Interviewer: The target is a HicB-like antitoxin of toxin-antitoxin system domain-containing protein.

Target sequence: MHRFLVVIEKANNNYSAYSPDLPGCVATGSTREEAEKNIYEAIEMHVQGLLEDNLPIPESESFAEYVAIAEKSSTSSEVV

Starting nanobody, numbered sequentially along its chain: EVQLVESGGGLVQAGGSLRLFCAASGFTISDVIMAWLRQAPGKRREWVADILPSGRTRYADSVKDRFTISRDNAKNTVSLQMNSLKPEDTAIYFCARSNDGGFAIFLGGVSKGGYWGQGTQVTVSS

Here is the predicted structure of the unmutated complex.
Amino acid sequence: MHRFLVVIEKANNNYSAYSPDLPGCVATGSTREEAEKNIYEAIEMHVQGLLEDNLPIPESESFAEYVAIAEKSSTSSEVV
Amino acid sequence: EVQLVESGGGLVQAGGSLRLFCAASGFTISDVIMAWLRQAPGKRREWVADILPSGRTRYADSVKDRFTISRDNAKNTVSLQMNSLKPEDTAIYFCARSNDGGFAIFLGGVSKGGYWGQGTQVTVSS
């Protein structure tokens, strides 16, 4: 089983998707869900092509995290 | 009708620079994935760079920091600035876009609905 990070980005009129570890796979979609479906299909077909050509499957080396940063003072603690 | 016409190729000495242009018609380049591919004699076509609708650019490791893809949405053109050219960069360069299904696979040779121009020859002499 192979896992690849997918990144979805909003564009002016649609969405685009790519995988940092698979430079040859890219997709678009009119919605985020469509872009997700299209990049999944692109990755699946790409990996299948590598297997058929007897080429190595790249390792997944990319990771992503969200970091939560509070805006100050939206609500302060109040003393009872 | 989708049309892609490449230009700007030629003969250049190693270490030199060239700028390739792709005139696109029949679609809006900012709505699709645009790419540069290349094919050296006796080799498979390989991906060089792309630019996504978001404006993100990506590059093959072999050309990173030497090549710059850009697009001019008003002129509907894509260009590839190639600096510090090496003999290994000798190839026919093709302008390409994603298929009608909304994706492109440039490595592994799967997506057959994509569009390519006729190509422009770049020859780098030592």

All structures and binding outcomes here are computed predictions, not measurements.

The first round is F106T, in the binder's CDR3. What happens?

Designer: F106 makes a backbone-to-backbone hydrogen bond with target G24. The replacement is expected to reduce affinity, so phenylalanine stays. T106 rests against target H46 without that bond. Binder A104 gains contact with target A42, but other contacts go, including binder G102's backbone pairing with target T28 and binder F103's contact with target M45. The side chain probably influences how the whole loop sits.

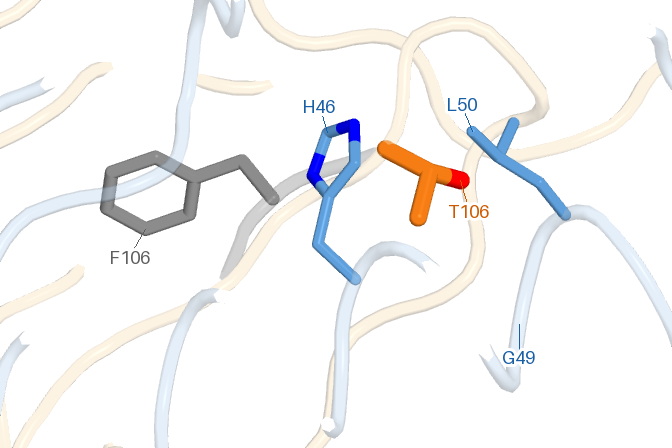
F106T near target H46, G49 and L50, with the old binder overlaid on the new pose, the old side chain gray, the new one orange and target residues blue. Each close-up shows one of several predicted models, with close polar atoms joined by dashes; a bond that most other predictions lack is treated as absent in the text.

Interviewer: What about R56D, in the binder's CDR2?

Designer: R56 lies against target E9 and Y18, forming a salt bridge with the first and a hydrogen bond with the second. Aspartate comes out far behind in the prediction. The model gives no reliable pose, so the new contacts are unknown, but a negative charge beside target E9 would plausibly turn attraction into repulsion.

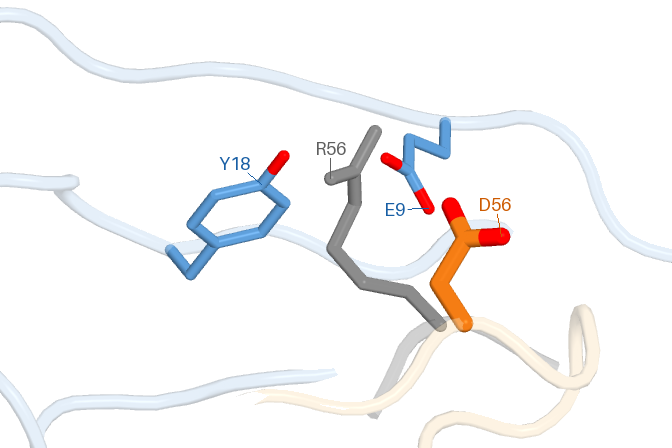
R56D with target E9 and Y18.

Interviewer: And an aromatic residue there, R56Y?

Designer: This changes the same arginine that engages target E9 and Y18. The predicted effect is negative. The pose is again too uncertain to read, though tyrosine's lack of a positive charge to pair with E9 is a reasonable explanation.

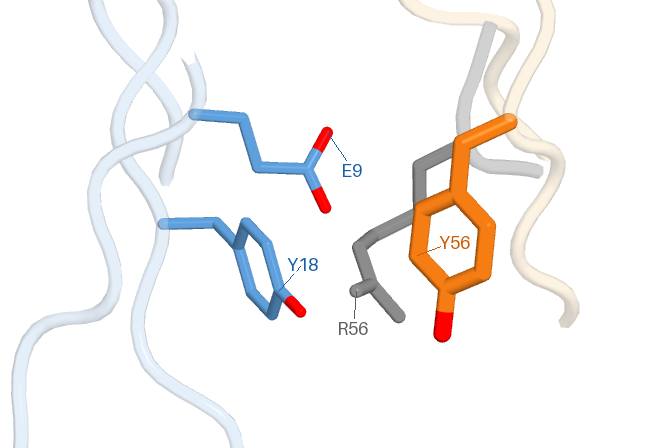
R56Y beside target E9 and Y18.

Interviewer: How does I33K fare, in the binder's CDR1?

Designer: I33 sits against V26, A27 and T28 on a target strand. Lysine is expected to reduce affinity greatly, and the starting design stands. No dependable pose emerges. My inference is that a charged side chain is costly to bury where a compact, nonpolar one fits.

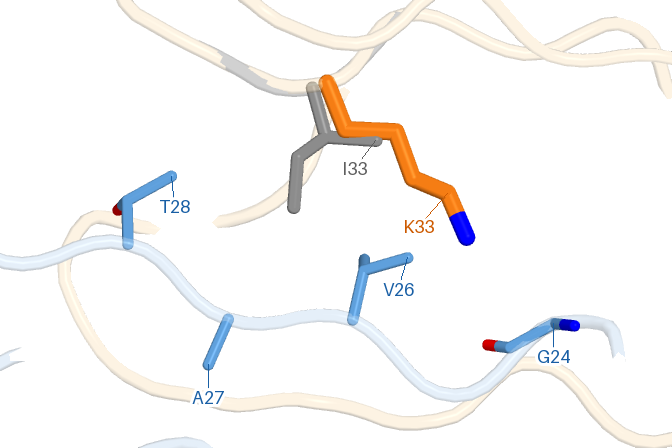
I33K with target G24, V26, A27 and T28.

Interviewer: Back in CDR2, what does R56F do?

Designer: It exchanges the arginine bonded to target E9 and Y18 for a nonpolar ring, and it comes out behind in the prediction. F56 still touches Y18 but does not engage E9. Binder D31, L52 and P53 also lose contacts with target N13, Y18 and S16, respectively. Ring packing apparently cannot make up for the polar interactions.

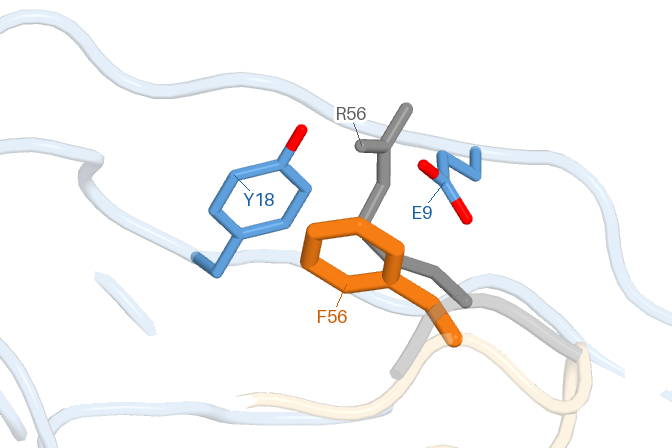
R56F alongside target E9 and Y18.

Interviewer: Suppose that position is polar but neutral, with R56N?

Designer: Compared with arginine and its contacts to target E9 and Y18, asparagine is expected to reduce affinity. N56 hydrogen bonds to E9, but the salt bridge and its contacts with Y18 are gone, as is binder P53's contact with target S16. Arginine's advantage seems to be its combination of charge and reach.

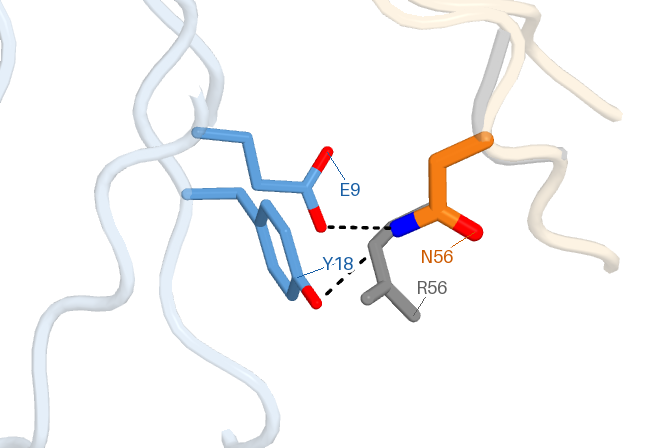
R56N with target E9 and Y18.

Interviewer: What happens with R58Q, also in CDR2?

Designer: Binder R58 touches target Y18 and P23 and hydrogen bonds to the P23 backbone. The predicted effect is positive, making this the best design so far. Q58 keeps both interactions with P23 and gives up the contact with Y18. No added contact explains the gain. Perhaps a shorter, neutral side chain supplies the same hydrogen bond at a lower cost in lost flexibility and shed water.

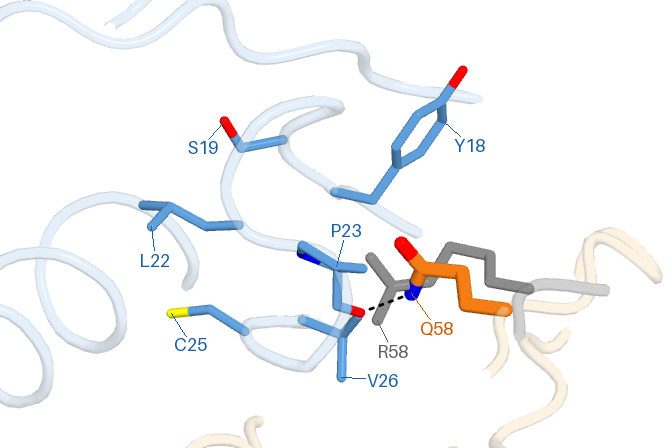
R58Q among target Y18, S19, L22, P23, C25 and V26.

Interviewer: With Q58 carried forward, what does S98E do?

Designer: S98, in the binder's CDR3, has no consistent contact with the target. Glutamate is expected to enhance affinity, so the best design so far now carries R58Q and S98E. E98 rests against target T28 and hydrogen bonds to it. The longer side chain probably spans a gap that serine cannot, adding a polar attachment to the strand that binder I33 already touches.

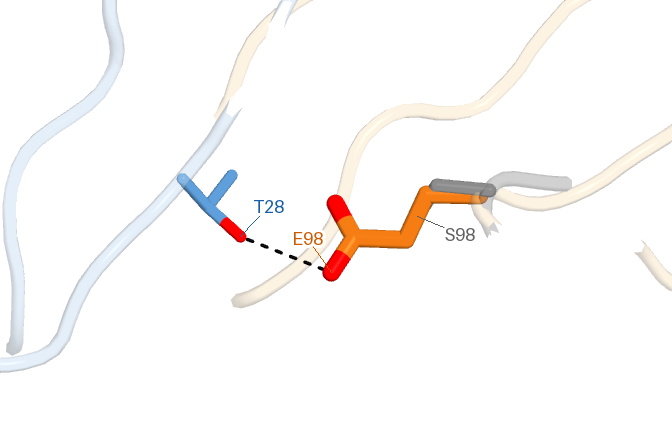
S98E beside target T28.

Interviewer: How does F106T behave on this new background?

Designer: Here binder F106 touches target V26 as well as pairing with the G24 backbone. Threonine comes out far behind the best design so far in the prediction. T106 again settles against target H46, and binder A104 picks up target A42. Meanwhile, binder Q58 loses its hold on target P23, and binder S54 its hydrogen bond to target S16. That suggests a disturbance spreading from CDR3 to CDR2.

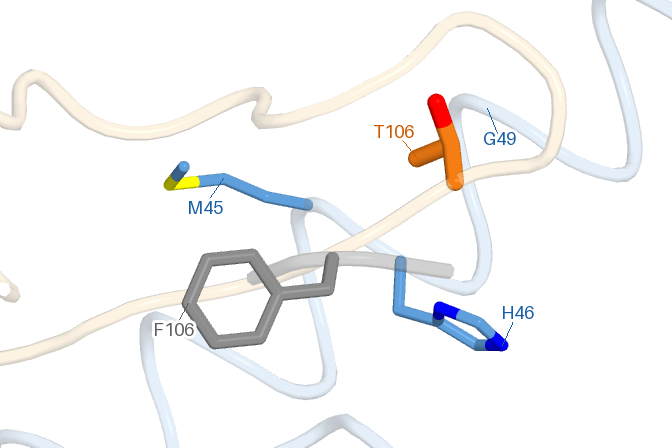
F106T near target M45, H46 and G49, with the old binder overlaid on the new pose.

Interviewer: What does the round with I33R show?

Designer: The binder's isoleucine covers target V26, A27 and T28. The predicted effect of arginine is strongly negative. R33 keeps only V26 of those and hydrogen bonds to the target G24 backbone, while binder F106 loses its own bond to G24. Binder S54 and L107 also lose contacts with target S16 and L22. The long, charged side chain seems to gain its hydrogen bond at the expense of the surrounding fit.

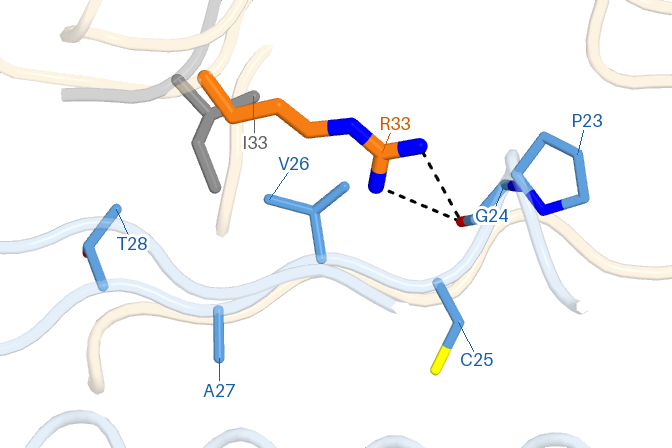
I33R along target P23 through T28.

Interviewer: And R56L?

Designer: Leucine takes the place of the binder arginine that bridges target E9 and Y18, and it comes out behind in the prediction. L56 touches only Y18, and binder Q58 loses its hydrogen bond to target P23. As with phenylalanine, a nonpolar side chain appears to do only part of arginine's job.

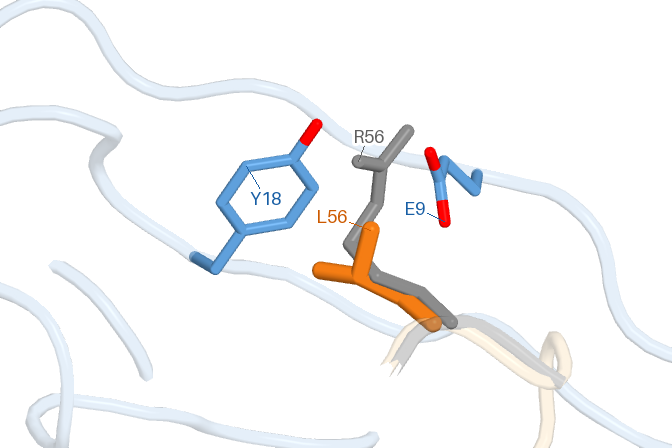
R56L next to target E9 and Y18.

Interviewer: What follows from F106N?

Designer: The binder's phenylalanine has its backbone bond to target G24 and its contact with V26. Asparagine is expected to reduce affinity sharply. N106 only grazes target G24 and H46. Binder A104 gains target A42, but binder Q58 loses target P23 and binder G101 loses its bond to target N38. A small polar residue probably lacks the bulk to keep the loop seated.

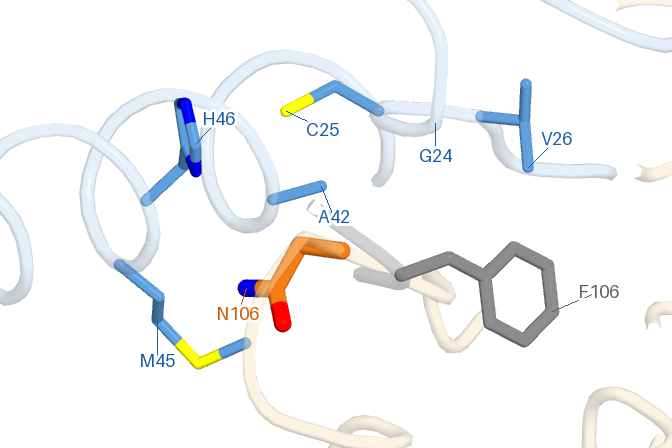
F106N with target G24, C25, V26, A42, M45 and H46.

Interviewer: F106Y keeps the ring and adds a hydroxyl. How does that compare?

Designer: The reference is again F106 against target G24 and V26, and the predicted effect is negative. Y106 lies instead against target H46, G49, L50 and D53, hydrogen bonding to D53. The loop's backbone pairing shifts too: binder G101 leaves target N38 and takes over target T28 from binder G102, while binder F103 pairs with target V26. I infer that this arrangement suits the target less well, despite the new contacts.

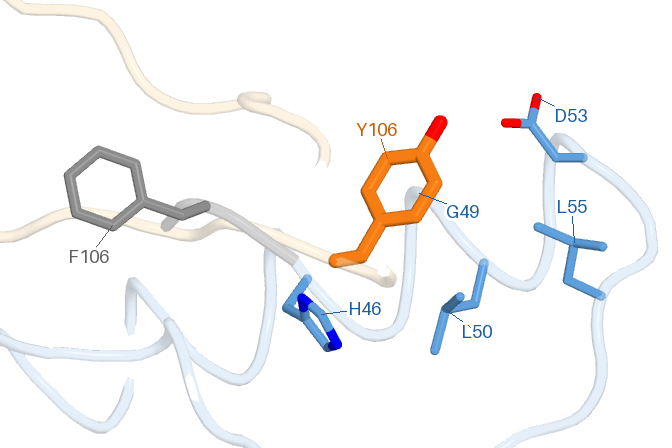
F106Y near target H46, G49, L50, D53 and L55, with the old binder overlaid on the new pose.

Interviewer: What about tyrosine in CDR1, with I33Y?

Designer: Against isoleucine, which spans target V26, A27 and T28, tyrosine comes out far behind in the prediction. Y33 retains only V26. Binder Q58 loses its contacts with target P23, and binder F106 its bond to target G24. Since lysine, arginine and tyrosine all fare badly, excess size or the shape of the side chain is a likelier common cause than charge.

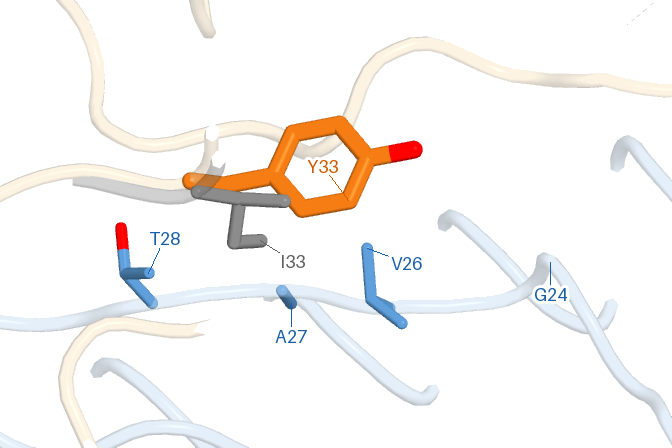
I33Y with target G24, V26, A27 and T28.

Interviewer: How does S54K turn out, in CDR2?

Designer: Binder S54 sits against target E9 and hydrogen bonds to both E9 and S16. Lysine is expected to reduce affinity. K54 merely brushes target E9, K10 and A11, and binder Q58 loses its hydrogen bond to target P23. An opposite charge nearby does not guarantee a salt bridge, and lysine is probably too long for the close bonds that serine makes.

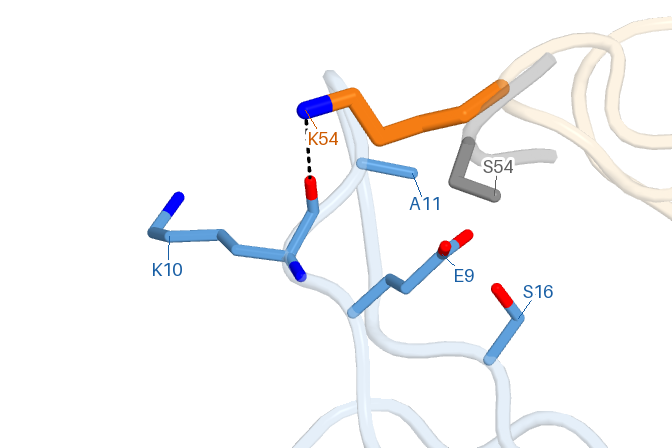
S54K beside target E9, K10, A11 and S16.

Interviewer: What does F103L do, in CDR3?

Designer: Binder F103 contacts target A27 and the helix residues N38, E41, A42 and M45. The prediction is essentially unchanged, so phenylalanine stays. L103 keeps N38, E41 and M45 while giving up the alanines. A smaller hydrophobic side chain apparently covers enough of the helix.

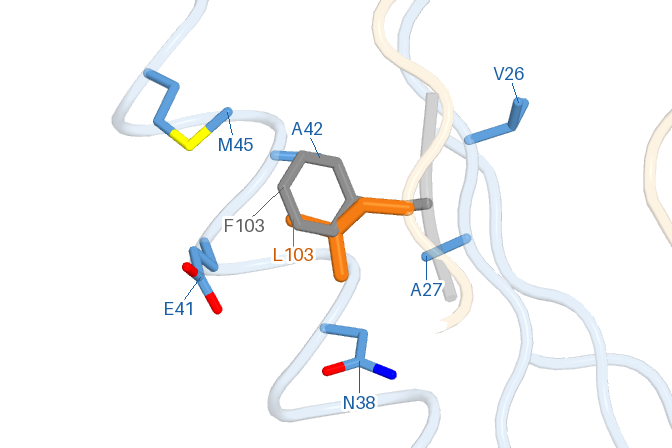
F103L among target V26, A27, N38, E41, A42 and M45.

Interviewer: And a larger ring, F103W?

Designer: Compared with phenylalanine, lodged between target A27 and that helix, tryptophan comes out about level in the prediction and is not carried forward. W103 touches target A27, N38, A42 and M45 but not E41, and binder I105 gains contact with target C25. This site seems to accept hydrophobic side chains of quite different sizes.

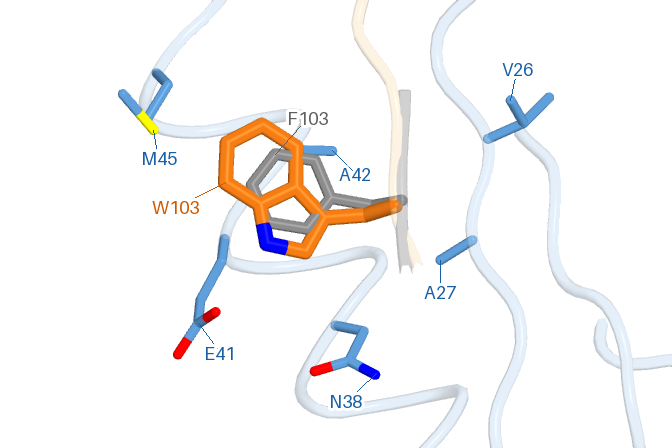
F103W with target V26, A27, N38, E41, A42 and M45.

Interviewer: What happens with S54T?

Designer: The binder's serine hydrogen bonds to target E9 and S16. The predicted effect is neutral, and serine stays. T54 keeps its bond and contact with E9 and adds target A11, but loses the S16 bond. Binder R56 also lies less closely against E9. The retained hydroxyl probably does the main job, with the other changes roughly cancelling.

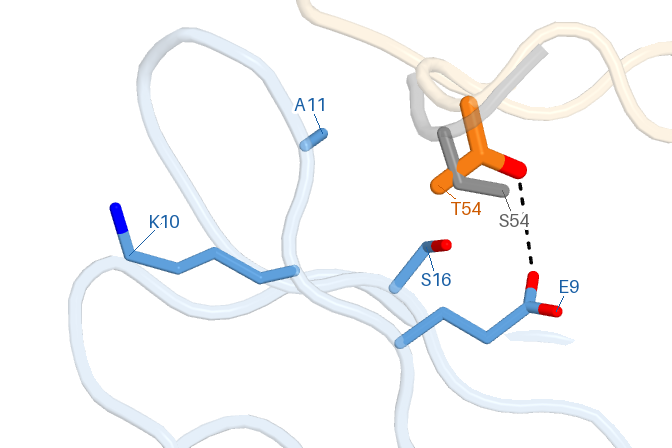
S54T near target E9, K10, A11 and S16.

Interviewer: Which design is the best overall?

Designer: The one carrying R58Q and S98E. It comes out far ahead of the start in the prediction, with moderate confidence in its modelled interface.

Its sequence is: EVQLVESGGGLVQAGGSLRLFCAASGFTISDVIMAWLRQAPGKRREWVADILPSGRTQYADSVKDRFTISRDNAKNTVSLQMNSLKPEDTAIYFCARENDGGFAIFLGGVSKGGYWGQGTQVTVSS

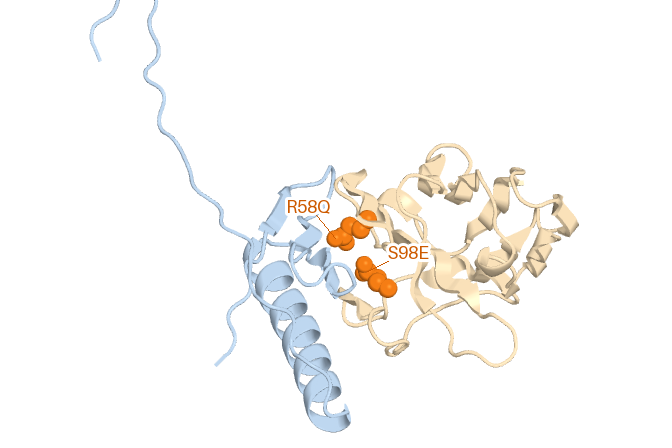
The whole final complex, with the target pale blue, the binder pale orange and the side chains from R58Q and S98E as orange spheres.

Interviewer: So what does this target want from a binder?

Designer: The predictions favor a CDR3 that pairs its backbone with the target's, with binder G102, A104 and F106 bonding to target T28, V26 and G24. Phenylalanine at 106 seems to support that arrangement, which threonine, asparagine and even tyrosine disturb. Binder F103, I105 and L107 supply hydrophobic contact with the neighboring target helix, and position 103 takes leucine or tryptophan about equally well.

Along target V26 to T28, they favor compact, nonpolar isoleucine at binder position 33 and a glutamate at 98 that reaches T28. In CDR2, they favor arginine at 56 to engage target E9 and Y18 together, a small hydroxyl side chain at 54 for E9, and glutamine over arginine at 58 for the target P23 backbone.

The replacements to avoid, on these predictions, are long or bulky residues at binder position 33, small polar ones at 106, lysine at 54, and those that give up the salt bridge at 56, above all an acidic residue facing target E9.